# Mutating an antibody Fv against ribosomal protein eL30

The target is eL30, a protein of the large ribosomal subunit, from the obscura group. Its site combines a hydrophobic patch, an exposed stretch of strand backbone and a helix rich in charged side chains.

Target sequence: MDIFNARLAEVINSGEYFVGFNETLKAMRKGMAKLVIIADDTNVGMKADIEKQAKSKKVEVLVFAGTVQELGRACGKSFTVSCMTITDPMAAGIICSLVDGF

Starting Fv: VH: EVQLQQFGAELVKPGASVKISCKASGYTFTKFDIDWVKQSHGKSLEWIGDIDPEDGKTVYNQKFKGKATLTVDKSSSTAYMELRSLTSEDTAIYYCARLELLVPPHWGQGTSVTVSS VL: DIVMTQSPSSLSVSAGEKVTMSCKSSQSFSIIPLFRPPLAWYQQKPGQPPKLLISGASRRQSGVPDRFTGSGSGTDFTLTISSVQAEDLAVYYCQNYRKNRITFGAGTKLELK

Modelled complex:
Amino acid sequence: MDIFNARLAEVINSGEYFVGFNETLKAMRKGMAKLVIIADDTNVGMKADIEKQAKSKKVEVLVFAGTVQELGRACGKSFTVSCMTITDPMAAGIICSLVDGF
Amino acid sequence: EVQLQQFGAELVKPGASVKISCKASGYTFTKFDIDWVKQSHGKSLEWIGDIDPEDGKTVYNQKFKGKATLTVDKSSSTAYMELRSLTSEDTAIYYCARLELLVPPHWGQGTSVTVSS
Amino acid sequence: DIVMTQSPSSLSVSAGEKVTMSCKSSQSFSIIPLFRPPLAWYQQKPGQPPKLLISGASRRQSGVPDRFTGSGSGTDFTLTISSVQAEDLAVYYCQNYRKNRITFGAGTKLELK
């Protein structure tokens, strides 16, 4: 719990992430995306587009347990965030390990 | 309105093959993966595999590799599943469903396949 | 493979009663509350396809009454119906949808006394 929160805060402070649907797709196309996080209530069409590209690029997708408003706040933004991508491979790997419970 | 149309029944002999269809309507067919699920009588559900209608790429449950083949026809917005070398263990209802982040809120009505001698 | 174990296999209840049914996975999914576990619940009535009720362990699908509540994490998940109605009589299945390892539980049948 606490170590995962520290890793998300570290990503936000490091600036090694992008927020937004178009920025996430762009980062995946460029091979920069290491982990994608999608808000629980993100539009179904956006979810589908992210899923297909992430599958093609072999990028893990995690569903954040909150709304687009809550994900925006978690990223330190004053606006809604439908999805985001972490570009630091070490941070992405640590987060994925903690989600799997290993 | 999203709809997945399946036909209700197939009676087939052991050793034969059957190809069942799933016609999609009410959305852009190539935008969502199609999932296939088996349900034997009075039993739970088994995931068979999924197919991406845009490029035809498939992922199969290892149990069904060699048994099931998934294809699509983009021009008719139809997904197909072929089951081969049928045995009594293949007697089941087979559903197609449309995936949204790996779960399917939209299901076809199922095709009942009965394998009898 | 990830084994999903449901209990009980059947329940017999009176209308208006609270019902809780269990789903246990052979592997832990997520113990971190920031992310949804890949766990779904389905309702299936005779002669009908499964109906998706809940995804991510606790997110109700659109149109699903709020008397249906999913909860749990790690290996232990529950579906609760706060006040059973006649139309809730069905078999309930849990599903893990962890990528490429999708499996279902054997189901819990809900019957009216």
């Amino acid at each position: 719990m606490d170590i995962f929160n520290a890793r998300l805060a570290e990503v936000i402070n490091s600036g090694e992430y992008f927020v937004g649907f178009n920025e996430t797709l762009k980062a995946m196309r460029k091979g920069m995306a290491k982990l994608v996080i999608i808000a629980d209530d993100t539009n179904v069409g956006m979810k589908a587009d992210i899923e297909k590209q992430a599958k093609s690029k072999k990028v893990e997708v995690l569903v954040f347990a909150g709304t687009v408003q809550e994900l925006g706040r978690a990223c330190g933004k004053s606006f809604t965030v439908s999805c985001m991508t972490i570009t630091d491979p070490m941070a992405a790997g640590i987060i994925c390990s903690l989600v799997d419970g290993f | 309105e999203v709809q997945l149309q399946q036909f209700g029944a197939e009676l087939v002999k052991p050793g034969a093959s059957v190809k069942i269809s799933c016609k999609a309507s009410g959305y852009t067919f190539t935008k969502f993966d199609i999932d296939w699920v088996k349900q034997s009588h009075g039993k739970s559900l088994e995931w068979i595999g999924d197919i991406d209608p845009e490029d035809g790429k498939t992922v199969y449950n290892q149990k069904f590799k060699g048994k099931a083949t998934l294809t699509v026809d983009k021009s008719s917005s139809t997904a197909y599943m072929e089951l081969r070398s049928l045995t009594s263990e293949d007697t089941a209802i087979y559903y197609c469903a449309r995936l949204e982040l790996l779960v399917p809120p939209h299901w076809g009505q199922g095709t009942s396949v009965t394998v009898s001698s | 493979d990830i084994v999903m174990t449901q209990s009980p296999s059947s329940l017999s209840v009176s209308a208006g009663e609270k019902v809780t049914m269990s789903c246990k996975s052979s592997q832990s999914f997520s113990i971190i509350p920031l992310f949804r576990p890949p766990l779904a619940w389905y309702q299936q009535k005779p002669g009908q396809p499964p109906k998706l009720l809940i995804s991510g362990a606790s997110r109700r699908q659109s149109g699903v009454p709020d008397r249906f509540t999913g909860s749990g994490s790690g290996t232990d998940f529950t579906l609760t119906i706060s006040s059973v109605q006649a139309e809730d009589l069905a078999v309930y299945y849990c599903q893990n949808y962890r990528k490429n390892r999708i499996t279902f539980g054997a189901g819990t049948k809900l019957e009216l006394k």

All structures and outcomes here are computed predictions, plausible but untested by experiment. Binder residues carry HC (heavy chain) or LC (light chain), and unprefixed residues belong to the target. Numbering is sequential along each chain.

At the start, LC Ile32, Leu34 and Phe35 in CDR-L1 cover the patch around target Phe4, while HC aspartates pair with target Lys52 and Lys55. Each candidate is built on the incumbent, the best design so far.

## LC R98G

Scoring LC R98G suggests far poorer binding. LC Arg98 in CDR-L3 forms a salt bridge with Asp100, and with glycine the complex has no reliable predicted arrangement. Losing the charge, loosening the loop or both could be responsible. The starting design remains the incumbent.

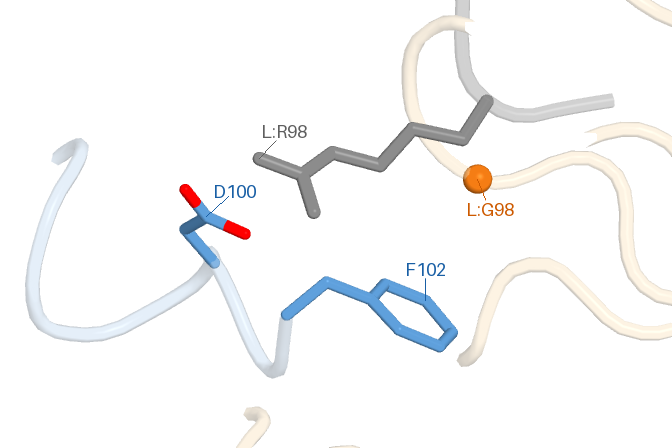
LC R98G near Asp100 and Phe102, with the old side chain gray, the new residue orange and target residues blue. Throughout, dashed lines are the polar contacts of just the one model drawn; some don't hold up in repeat predictions, and the text doesn't count them.

## LC P33Y/L34I

With LC P33Y/L34I, modelled binding holds steady. LC Tyr33, like the proline, only grazes the target. LC Ile34 preserves leucine's contacts with Phe4 and Phe64 and its backbone hydrogen bond to Ala65, as suits a similar aliphatic residue. Neither mutation is kept.

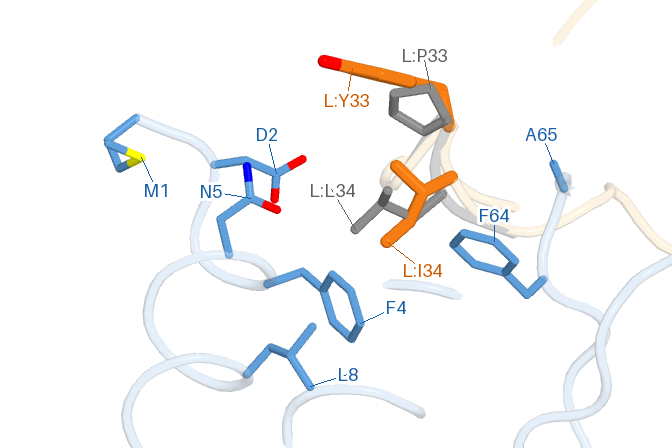
LC P33Y/L34I beside Asp2, Phe4, Phe64 and Ala65.

## LC F35L

The binder with LC F35L is a stronger predicted hit than the incumbent and replaces it. The phenylalanine touches Phe4, Ile37, Leu62, Phe64, Ile95 and Val99, whereas leucine rests against Phe4, Leu98 and Val99. Narrower contact does not itself explain a gain, but the smaller side chain may fit the hydrophobic patch with less strain.

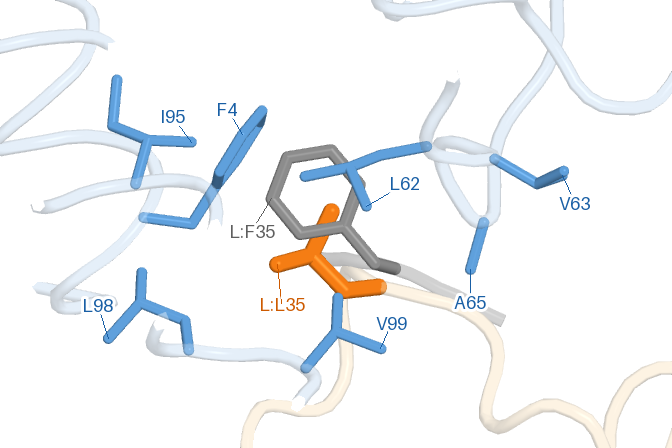
LC F35L among Phe4, Leu62, Leu98 and Val99.

## LC S28F

The LC S28F variant brings no predicted gain or loss and is set aside. The serine in CDR-L1 hardly reaches the target, while phenylalanine leans on Gly101. A glycine probably offers the ring little surface to bury.

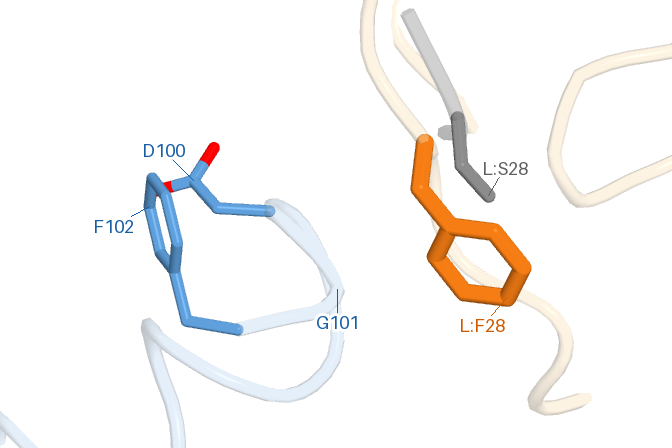
LC S28F next to Asp100, Gly101 and Phe102.

## LC I32N/K99R

The binder bearing LC I32N/K99R is predicted to engage the target far more tightly, and becomes the incumbent. LC Asn32 trades isoleucine's nonpolar contacts with Ile3 and Leu98 for a hydrogen bond to Asp2. In CDR-L3, LC Lys99 pairs with Glu60, while the longer, branched arginine pairs with Glu51, lies against Lys55 and hydrogen-bonds to the Val59 backbone.

LC Ser30 also gains a hydrogen bond to the Leu98 backbone. This polar network plausibly underlies the improvement, though neither mutation can be credited alone.

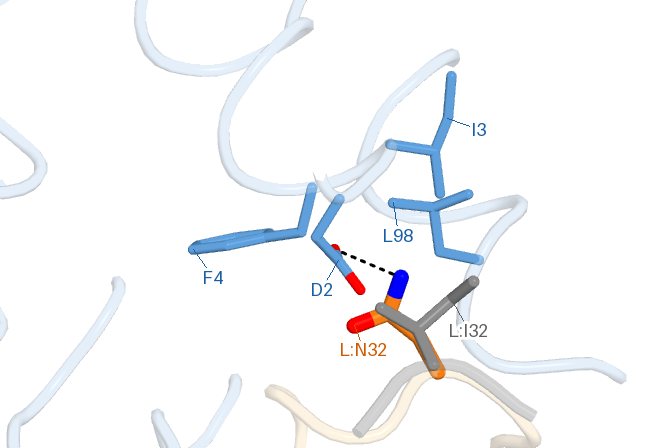
LC I32N beside Asp2, Ile3, Phe4 and Leu98.

## HC D52Y/LC N32V

The HC D52Y/LC N32V variant is expected to be far less able to bind, and is discarded. HC Tyr52 in CDR-H2 still touches Lys52 but cannot form aspartate's salt bridge. LC Val32 exchanges the Asp2 hydrogen bond for contact with Ile3, Phe4 and Leu98, and LC Ser30 loses its bond to Leu98. Either mutation could account for the decline.

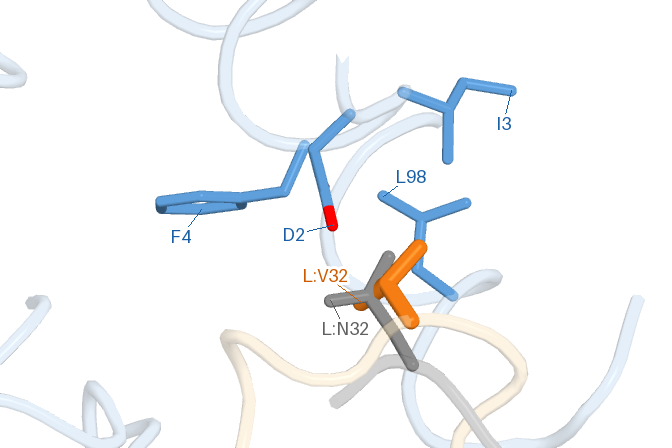
LC N32V beside Asp2, Ile3, Phe4 and Leu98.

## LC N32I/L35F

Scoring LC N32I/L35F predicts much poorer binding, so the incumbent stands. Both reversions restore hydrophobic contacts around Phe4, but the hydrogen bonds to Asp2 and Leu98 disappear, as does the salt bridge from LC Arg99 to Glu51. That arginine is apparently insufficient with the original CDR-L1.

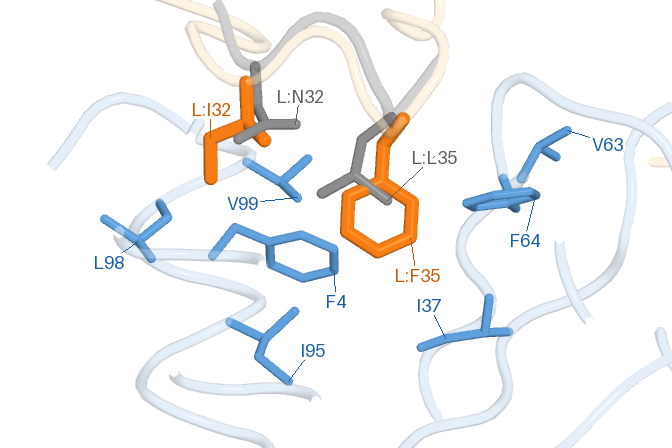
LC N32I/L35F among Phe4, Ile37, Phe64, Leu98 and Val99.

## LC L34H/R98L

With LC L34H/R98L, modelled binding drops, and the pair is not kept. LC His34 retains contact with Phe4, Phe64 and Ala65 and adds a hydrogen bond to Asn5, but leaves Asp2. In the incumbent, LC Arg98 hydrogen-bonds to the Gly101 backbone and touches Phe102, whereas leucine merely rests on Gly101. The links from LC Asn32 to Asp2 and LC Arg99 to Glu51 also go, and these losses may outweigh the new bond.

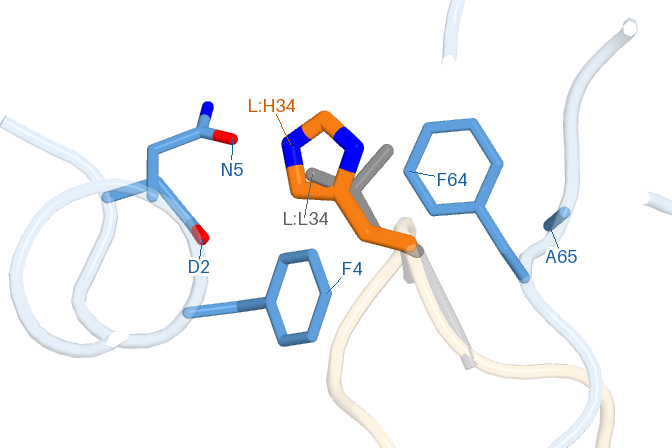
LC L34H near Asp2, Phe4, Asn5, Phe64 and Ala65.

## LC L35F/R99K

The binder with LC L35F/R99K is a far weaker predicted hit than the incumbent, which stays. The mutations replace the leucine on the hydrophobic patch and the arginine bridging to Glu51. No dependable pose results, so new contacts cannot explain the loss. LC Asn32, the only remaining change from the start, seems unable to sustain the improvement alone.

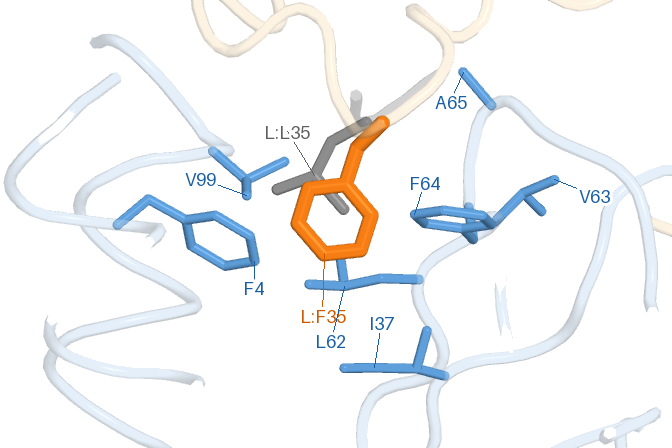
LC L35F with Phe4, Ile37, Leu62, Phe64 and Val99.

## HC F32P/L101Y

The HC F32P/L101Y variant comes out about even in predicted binding and is not adopted. In CDR-H1, proline gives up phenylalanine's contacts with Val44 and Ala48. In CDR-H3, leucine touches only Glu51, while HC Tyr101 also reaches Lys55 and Val61 and bonds to Glu51 through its backbone. HC Asp50 loses its salt bridge to Lys55. Gains and losses may cancel.

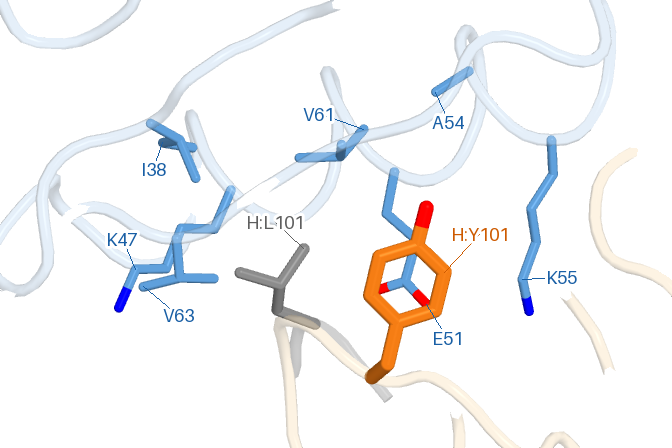
HC L101Y near Glu51, Lys55 and Val61.

## LC F29H/L35R

The binder bearing LC F29H/L35R is predicted to engage the target far less tightly than the incumbent, and is rejected. It cannot be placed on the target with confidence. LC Phe29 only brushes Asp100, whereas LC Leu35 sits among Phe4, Leu62, Leu98 and Val99. Putting a charge into that nonpolar setting is the likelier cause, although it is not tested separately.

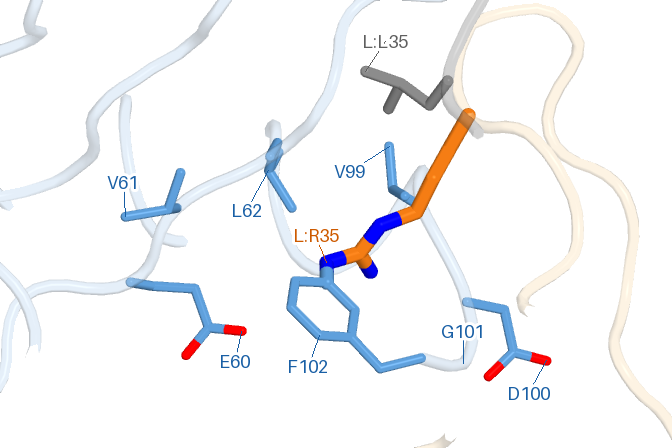
LC L35R with Glu60, Leu62, Val99 and Asp100.

## HC L101M/LC L35F

HC L101M/LC L35F is expected to leave the binder much less able to bind, and is dropped. HC Met101 keeps leucine's contact with Glu51 and adds Lys47. LC Phe35 again extends to Ile37 and Phe64, while some HC contacts with Lys52 and Glu51 vanish. The earlier single mutation favoring leucine points to the phenylalanine, without clearing the methionine.

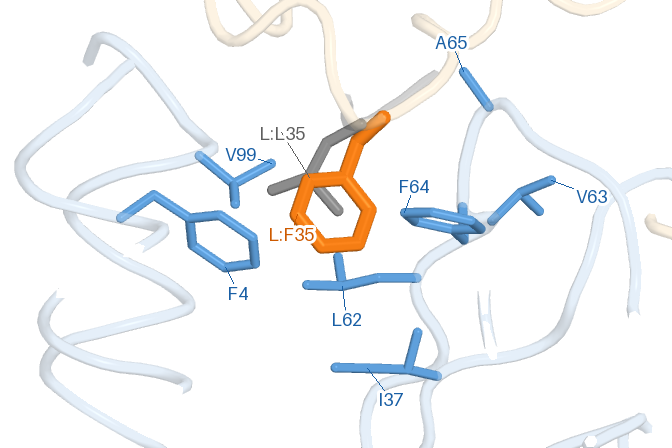
LC L35F among Phe4, Ile37, Leu62, Val63 and Phe64.

## HC E100S/LC S28F

Scoring HC E100S/LC S28F predicts better binding, making this candidate the incumbent. In CDR-H3, HC Glu100 lies against Val44, whereas serine hydrogen-bonds to Glu51, and the HC Leu101 backbone regains its own bond to that glutamate. LC Phe28 keeps serine's contact with Asp100 and adds Gly101.

Replacing an acid near Glu51 with a small hydrogen-bond donor is a plausible explanation. LC S28F alone is neutral on an earlier incumbent, but it could still contribute here.

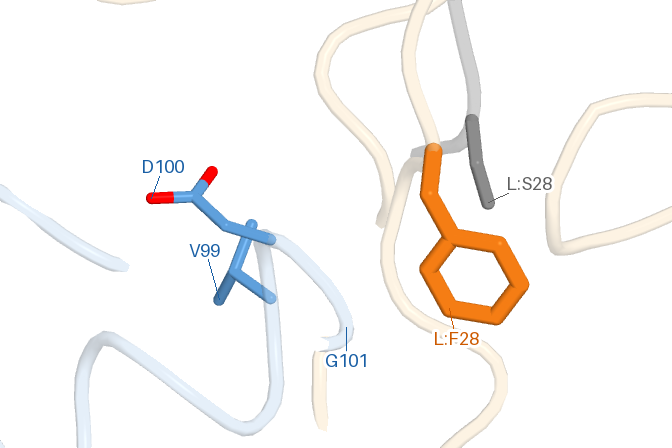
LC S28F beside Val99, Asp100 and Gly101.

## LC F29H/N100E

With LC F29H/N100E, computed binding stays level, and the incumbent is unchanged. LC residue 29 scarcely meets Val99 in either form. LC Glu100 keeps asparagine's contact with Lys55 and adds a salt bridge to Lys58, which may only repay the cost of taking the charges out of water.

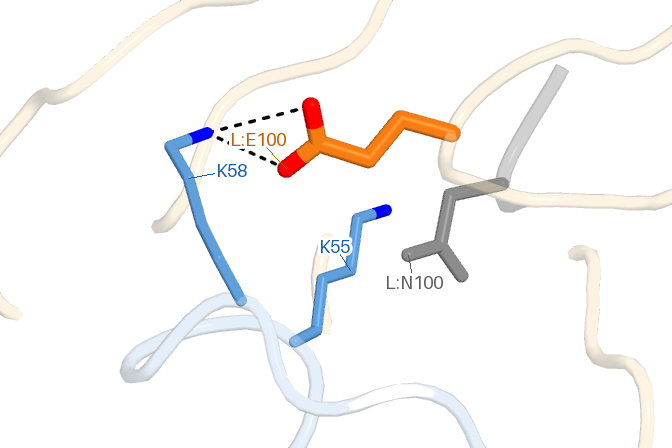
LC N100E beside Lys55 and Lys58.

## LC S30E/L35M

The binder with LC S30E/L35M is a weaker predicted hit and is not kept. LC Glu30 preserves serine's backbone hydrogen bond and packing with Val99. LC Leu35 touches Phe4 and Leu62, while methionine keeps Phe4, leaves Leu62 and reaches Ile37, Phe64 and Val99. That reach resembles phenylalanine's and may be similarly unhelpful, though the added charge could also matter.

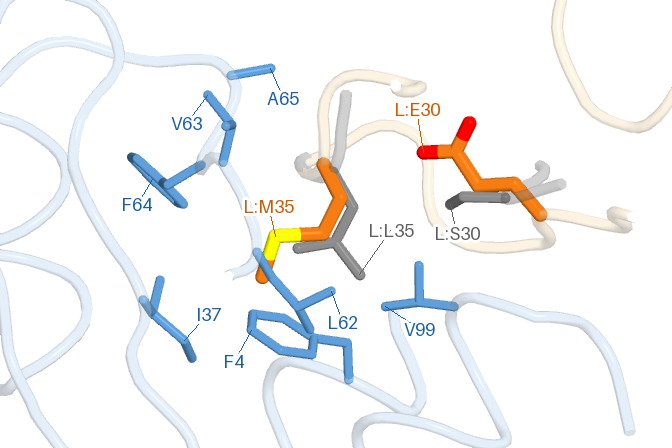
LC S30E/L35M among Phe4, Ile37, Leu62, Phe64 and Val99.

## The final design and what the target favors

The best design carries HC E100S and LC S28F/I32N/F35L/K99R. It is predicted to bind far better than the start, with a confidently modelled interface.

Final Fv: VH: EVQLQQFGAELVKPGASVKISCKASGYTFTKFDIDWVKQSHGKSLEWIGDIDPEDGKTVYNQKFKGKATLTVDKSSSTAYMELRSLTSEDTAIYYCARLSLLVPPHWGQGTSVTVSS VL: DIVMTQSPSSLSVSAGEKVTMSCKSSQFFSINPLLRPPLAWYQQKPGQPPKLLISGASRRQSGVPDRFTGSGSGTDFTLTISSVQAEDLAVYYCQNYRRNRITFGAGTKLELK

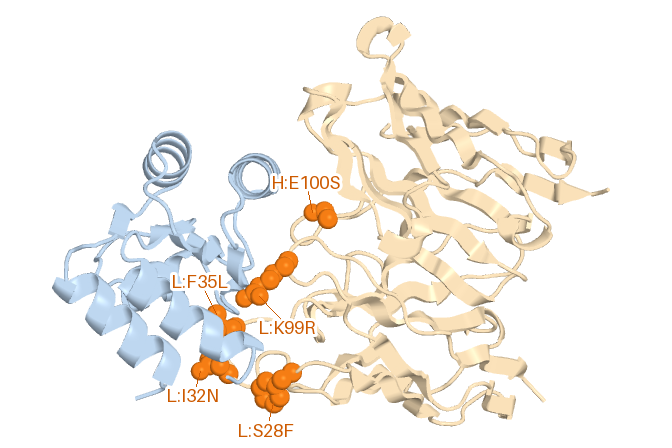
The final complex, with the target pale blue, the binder pale orange and side chains that differ from the start as orange spheres.

On the hydrophobic patch around Phe4, the predictions favor medium-sized aliphatic residues: leucine at LC 35, and leucine or isoleucine at LC 34. At its rim they favor polar LC Asn32, facing Asp2, although that evidence comes from paired mutations. Backbone hydrogen bonds from LC Ser30, Leu34 and Arg36 fasten CDR-L1 to target Val99, Ala65 and Val63, respectively.

Elsewhere they favor complementary charge. LC Arg98 and LC Arg99 shift partners between designs but end up paired with Glu60 and Asp100, while LC Arg36 and LC Arg59 meet Asp40. Aspartates at HC 33, 50 and 52 face Lys52 and Lys55. A small, neutral donor at HC 100 appears to suit Glu51, with HC Leu102 and HC Val103 packing along the same helix.

The predictions argue against phenylalanine at LC 35. Less certainly, because the mutations come in pairs, they also disfavor methionine or arginine there, hydrophobic residues at LC 32 and loss of HC Asp52. Both candidates that remove LC Arg98 fare worse. Broader contact or an extra salt bridge does not by itself improve predicted binding.